Designing a nanobody against a YecA family protein

The target is a YecA family protein from Roseobacteraceae, or possibly one domain of it. Its binding site is mostly helical and mixes nonpolar side chains with polar and acidic ones.

Target sequence: MDQSDQELDRLNALLHALPAENMPMALSELDGYIVGVLACPEMIPPSEWLPQVWGETGEAEFPDQQSAEETVGAVMAHYNSVVEAITGSLWVEPIY

Starting nanobody: EVQLVESGGGLVQAGGSLRLSCVASGISSGGLFAAWYRQPPGNERDWVATIVNGNIYYADSVKGRFTVSRDNAKNTLYLQMNSLEPEDTATYYCWDFLHNIWGQGTLVTVSS

All structures and binding effects here, however plausible, are computed predictions rather than measurements.

At the start, the binder's CDR1 residues Ser29, Leu32 and Phe33 lie along the target's Gln65 to Val72 stretch. In CDR2, Thr50 hydrogen-bonds to target Ser47, while Val52 and Tyr57 cover target Pro46 and Met76. In CDR3, Trp95 and Phe97 meet target Ser47, and Leu98 reaches target Phe62. Each variant is built on the best design so far, called the template, and compared with it.

1. Q: Is F33S/Y58F/F97Y deleterious to binding? A: Yes, it is predicted to be deleterious. In the template, Phe33 rests against target Ala68, Glu69 and Val72, Phe97 meets target Ser47 and Leu50, and Tyr58 has no steady contact. The variant cannot be placed reliably, perhaps because it removes one contacting ring and makes another more polar.

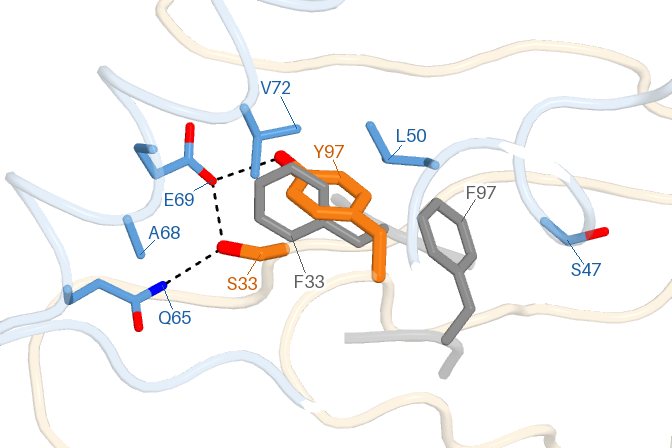
F97Y and F33S near target Ser47, Leu50, Glu69 and Val72, with old side chains gray, new ones orange and target residues blue. Each close-up shows one of several predicted models, with close polar atoms joined by dashes; a bond that most other predictions lack is treated as absent in the text.

2. Q: For binding, is S29W/L32K/N53L an upgrade or a downgrade? A: A predicted upgrade, and it becomes the template. Binder Lys32 adds a salt bridge to target Glu69, which leucine could only lean against. Binder Leu53 trades asparagine's hydrogen bond to the Glu69 backbone for packing against target Glu69 and Val72. Either change could help. Binder Trp29 only grazes target Gln65, where serine made fuller contact.

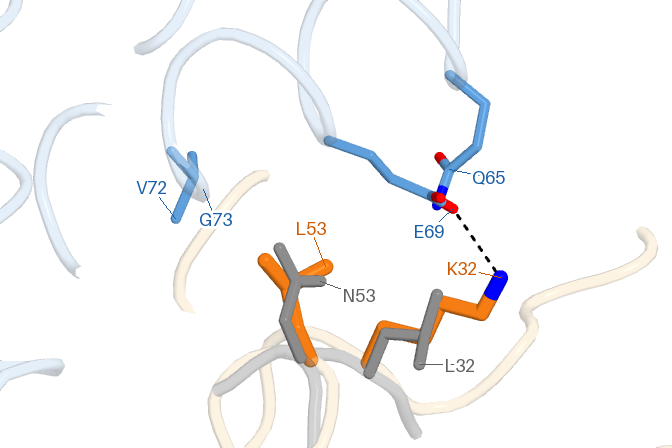
N53L and L32K beside target Gln65, Glu69 and Val72.

3. Q: Is L53K/Y57W an improvement or a regression over the template? A: A predicted regression. Binder Trp57 keeps tyrosine's contacts with target Met43, Pro46 and Met76, and binder Phe97 regains contact with target Leu50. However, Lys53 merely brushes target Glu69 and Gly73 and forms no salt bridge, so losing leucine's packing is a plausible cost.

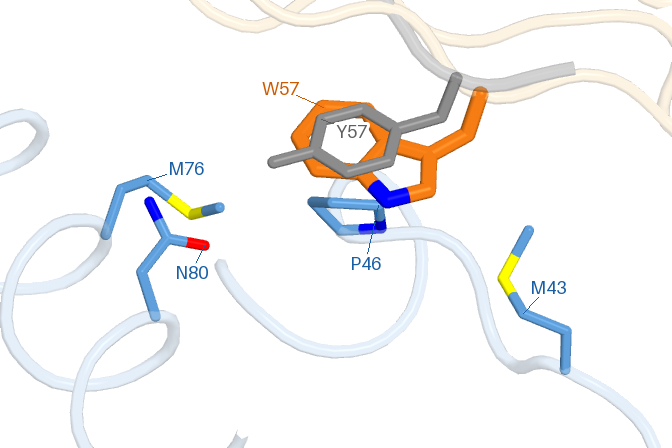
Y57W among target Met43, Pro46, Met76 and Asn80.

4. Q: Does V52A/L53F/Y57E damage the interface? A: Yes, predicted binding suffers greatly, and no dependable complex emerges. The template's Val52 and Tyr57 together cover target Met43, Pro46, Leu50 and Met76. A small alanine and a charged glutamate probably suit this nonpolar patch poorly, while binder Phe53 adds bulk where leucine met target Glu69 and Val72.

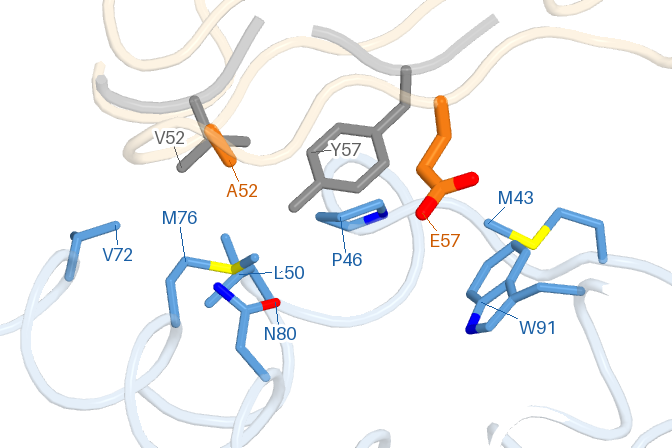
V52A and Y57E near target Met43, Pro46, Leu50 and Met76.

5. Q: What is the consequence of W29S/K32S for target engagement? A: Little or no change is predicted, and the template stays. Binder Ser29 settles against target Gln65, Ser32 gives up the salt bridge to target Glu69, and Phe97 picks up target Leu50. The bridge seems dispensable here, which suggests that Leu53 mattered in variant 2.

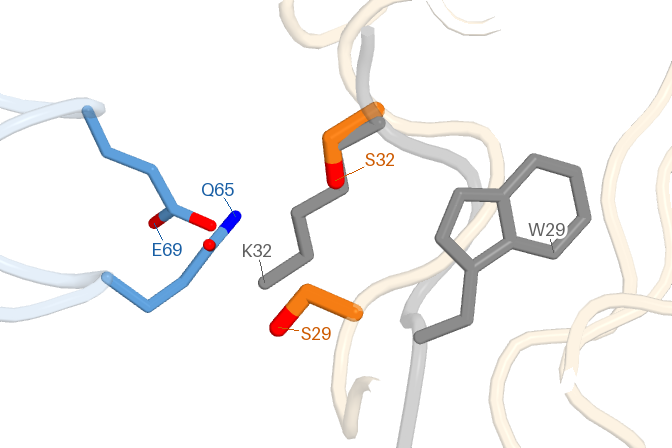
K32S and W29S beside target Gln65 and Glu69.

6. Q: What happens to binding with L53R/Y57F/L98G? A: Predicted binding falls sharply, and the binder's position becomes uncertain. The template's Leu98 lies against target Ala60, Phe62 and Ala68, nonpolar contacts that glycine has no side chain to replace. The binder's new charge at 53 and missing hydroxyl at 57 may also contribute.

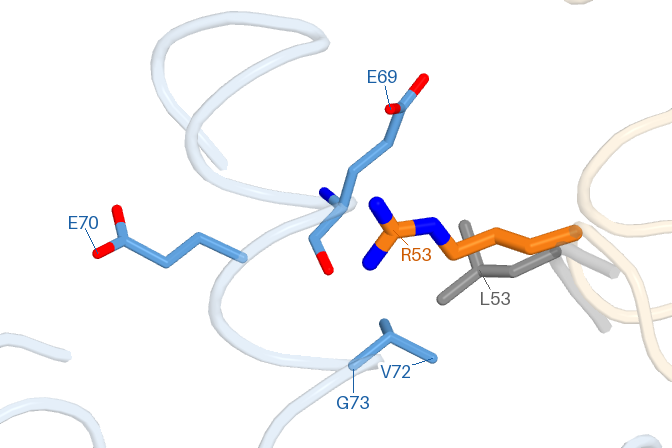
L53R, overlaid on the template's pose, near target Glu69, Glu70 and Val72.

7. Q: Is F33N/W95E/F97M deleterious to binding? A: Yes, severely so in the prediction, which finds no convincing placement. The binder loses three rings together: Phe33 by target Ala68, Glu69 and Val72, and Trp95 and Phe97 by target Ser47. Smaller polar or flexible side chains probably cannot replace those broad surfaces.

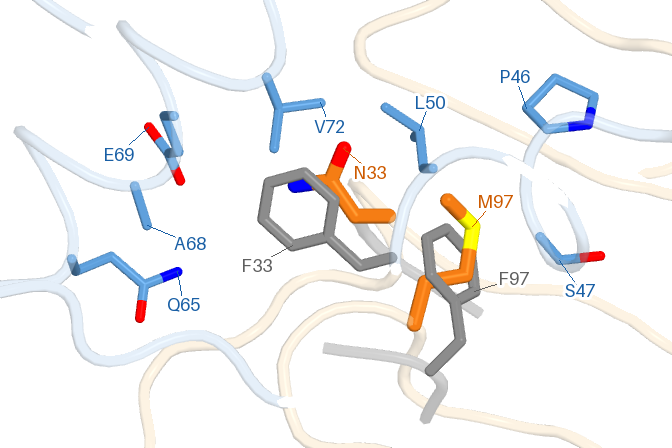
F33N and F97M near target Ser47, Leu50, Glu69 and Val72.

8. Q: Is G54D/H99K an upgrade or a downgrade for binding? A: A computed upgrade, and both substitutions are carried forward. Neither position touches the target steadily, before or after, so direct contacts do not explain the gain. Elsewhere, binder Thr50 gains target Pro46 and binder Phe97 gains target Leu50, possibly through a small adjustment of the loops.

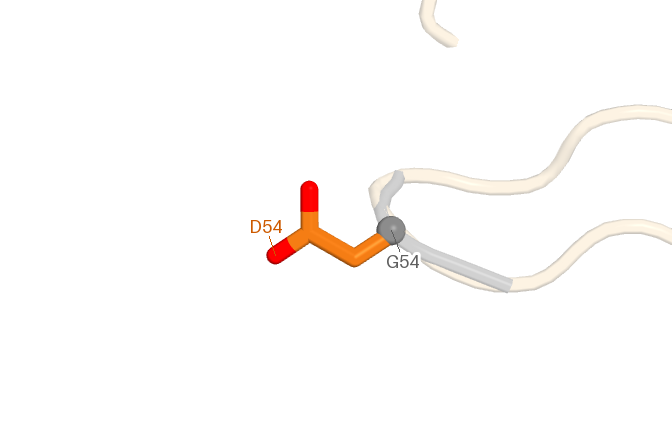
G54D, with no target residue close enough to draw.

9. Q: In terms of binding, is A35R/F97H/L98T an improvement or a regression? A: A large predicted regression, with no trustworthy pose. The template's Phe97 meets target Ser47 and Leu50, and its Leu98 meets target Trp54, Ala60 and Phe62. More polar replacements may match this largely nonpolar surface poorly, and arginine may crowd the spot where binder Ala35 skims target Ser47.

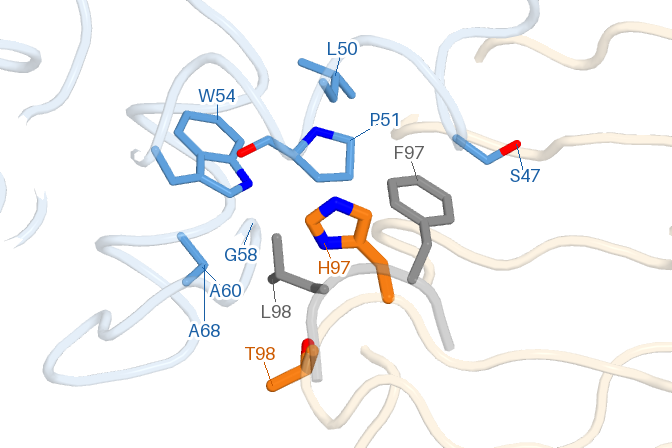
L98T and F97H, overlaid on the template's pose, near target Ser47, Leu50, Trp54 and Ala60.

10. Q: Would K32L/F33I/L98F damage the interface? A: Yes, binding is expected to suffer badly, and no reliable complex is found. All three replacements are hydrophobic, so shape probably matters too. Binder Ile33 lacks the flat ring that lay against target Ala68, Glu69 and Val72, and Phe98 may be too bulky beside target Trp54 and Phe62. Binder Leu32 also removes a positive charge near target Glu69.

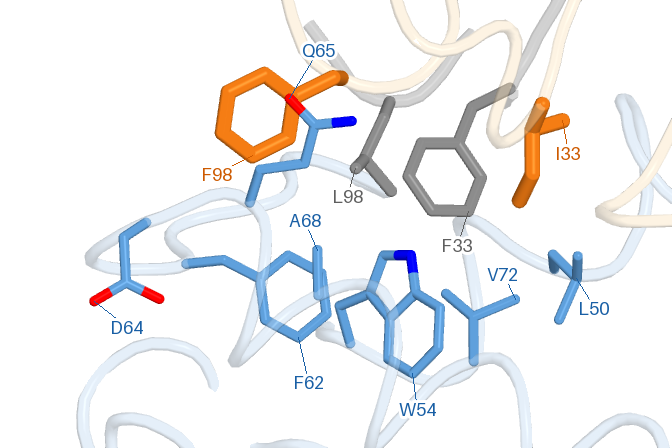
L98F and F33I near target Trp54, Phe62, Ala68 and Val72.

11. Q: What does F33V/L53K/W95L mean for target engagement? A: Much weaker engagement is predicted, without a settled pose. The substitutions replace the binder's Phe33 and Leu53, both against target Glu69 and Val72, and its Trp95, against target Ser47. Lost packing is a likely cause, though the three effects cannot be separated.

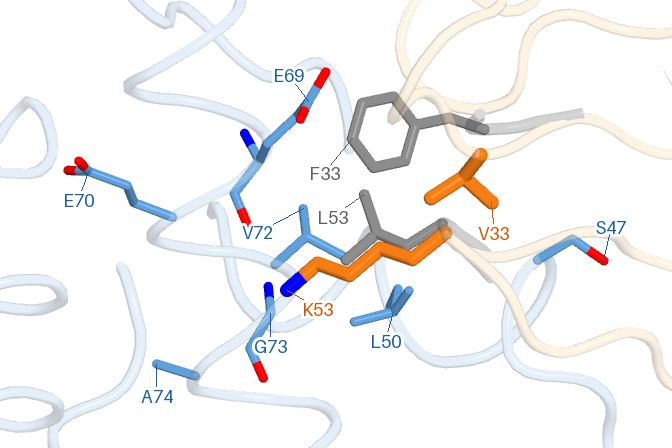
F33V and L53K, overlaid on the template's pose, near target Leu50, Glu69 and Val72.

12. Q: If F97V/N100G is introduced, what happens to binding? A: Predicted binding decreases. Binder Val97 keeps target Ser47 but no longer reaches Leu50, and Gly100 loses a faint contact with target Glu59. Binder Thr50 and Val52 also let go of target Pro46, and Leu98 of target Phe62. A large side chain at 97 may help seat the surrounding interface.

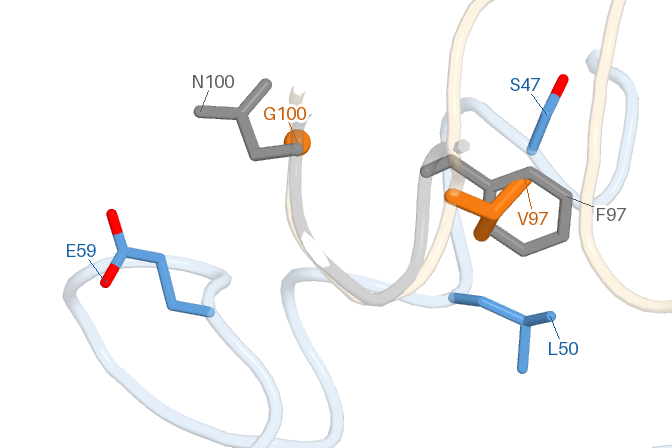
F97V and N100G with target Ser47, Leu50 and Glu59.

13. Q: Is T50N/L98R deleterious to binding? A: Yes, it is predicted to be highly deleterious, and the binder cannot be positioned with confidence. Asparagine may fail to reproduce binder Thr50's hydrogen bond to target Ser47. Arginine brings a charge where binder Leu98 sat among target Trp54, Ala60 and Phe62, and burying a charge is usually costly.

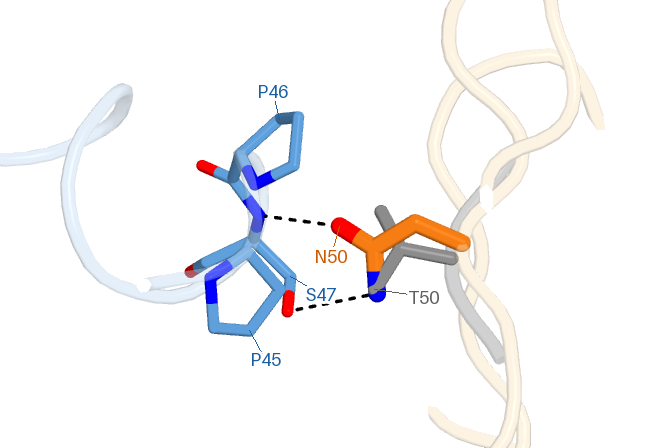
T50N beside target Pro45, Pro46 and Ser47.

14. Q: For binding, is G31L/L53I/F97W an upgrade or a downgrade? A: A modelled upgrade, and it becomes the template. Binder Trp97 holds target Ser47 and Leu50 with a larger ring, Ile53 keeps target Glu69 but loses Val72, and position 31 still has no steady contact. Binder Trp29 now lies against target Phe62, Asp64 and Gln65. These gains may outweigh binder Thr50's loss of target Pro46 and Val52's loss of target Leu50 and Met76, but no single substitution can be credited.

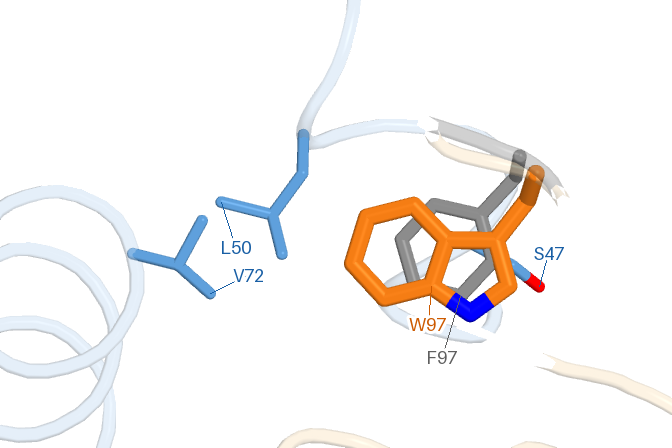
F97W beside target Ser47, Leu50 and Val72.

15. Q: Is W29S/K32L an improvement or a regression over the template? A: A predicted regression. Binder Ser29 offers a backbone hydrogen bond to target Gln65 in place of tryptophan's packing across target Phe62, Asp64, Gln65 and Ala68. Binder Leu32 touches target Glu69 without the salt bridge. Packing also lapses between binder Tyr37 and target Glu48, and between binder Leu98 and target Trp54. Trp29 has more to lose than in variant 5, which may explain the different outcome.

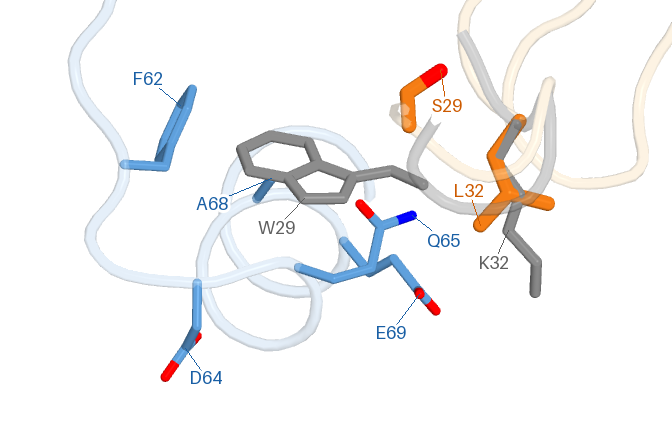
W29S and K32L near target Phe62, Asp64, Gln65 and Glu69.

16. Q: Does V52N/I53L damage the interface? A: Yes, computed binding suffers greatly. Binder positions 52 and 53 still touch target Pro46 and Glu69, respectively, but the pose shifts and binder Tyr37 loses its packing against target Glu48. Leu53 served in earlier templates, so the polar asparagine against a nonpolar proline is the likelier cause.

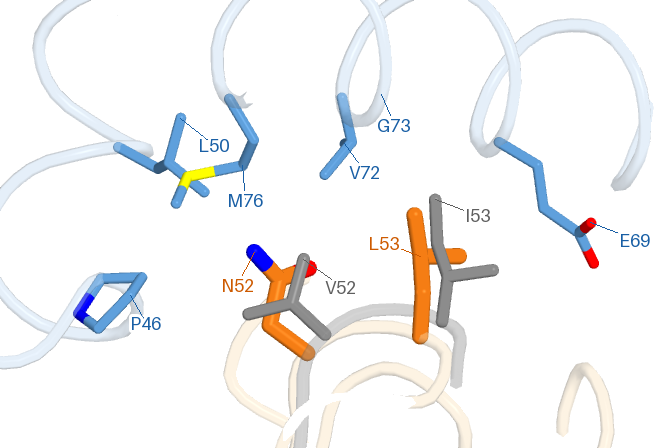
I53L and V52N near target Pro46, Leu50, Glu69 and Val72.

17. Q: What is the consequence of G30F/T50A/V52G for target engagement? A: Far weaker engagement is expected, with no clear placement. Alanine removes the binder hydroxyl that could bond to target Ser47, and glycine removes the side chain against target Pro46. Both losses probably hurt, and phenylalanine may fit poorly where binder Gly30 just reached target Gln65.

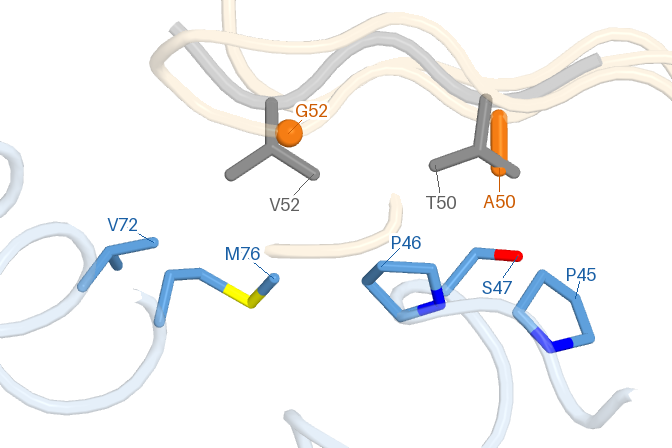
T50A and V52G near target Pro45, Pro46, Ser47 and Met76.

The best design overall is variant 14, which is predicted to bind far better than the starting nanobody. It carries S29W/G31L/L32K/N53I/G54D/F97W/H99K.

Final sequence: EVQLVESGGGLVQAGGSLRLSCVASGISWGLKFAAWYRQPPGNERDWVATIVIDNIYYADSVKGRFTVSRDNAKNTLYLQMNSLEPEDTATYYCWDWLKNIWGQGTLVTVSS

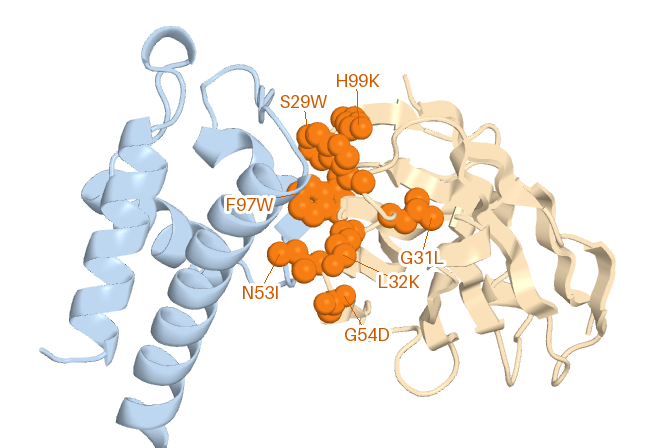
The final complex, with the target pale blue, the binder pale orange and side chains that differ from the start as orange spheres.

What does this target want from a binder? Substitutions always come in groups here, so preferences at single positions are inferences. The predictions favor a closely fitted, largely nonpolar core: Phe33 against target Ala68, Glu69 and Val72, Trp95 against target Ser47, tryptophan or phenylalanine at 97 over target Ser47 and Leu50, and Leu98 against target Trp54 and Phe62. In CDR2 they favor Thr50 for its hydrogen bond to target Ser47, Val52 and Tyr57 on the patch around target Pro46, and leucine or isoleucine at 53.

The binder's Trp29 and Lys32 seem worth keeping once the tryptophan lies fully against the target. Asp54, Lys99 and Leu31 accompany predicted gains without steady contacts of their own. Framework Tyr37 hydrogen-bonds to target Glu48 and framework Trp47 covers target Met43 and Pro45, but neither is varied.

The predictions disfavor variants that shrink binder positions 33, 95 or 97, replace Thr50, Tyr57 or Leu98, or make position 52 smaller or polar. They also disfavor those with a positive charge at binder position 53, even though the target's acidic Glu69 lies next to it.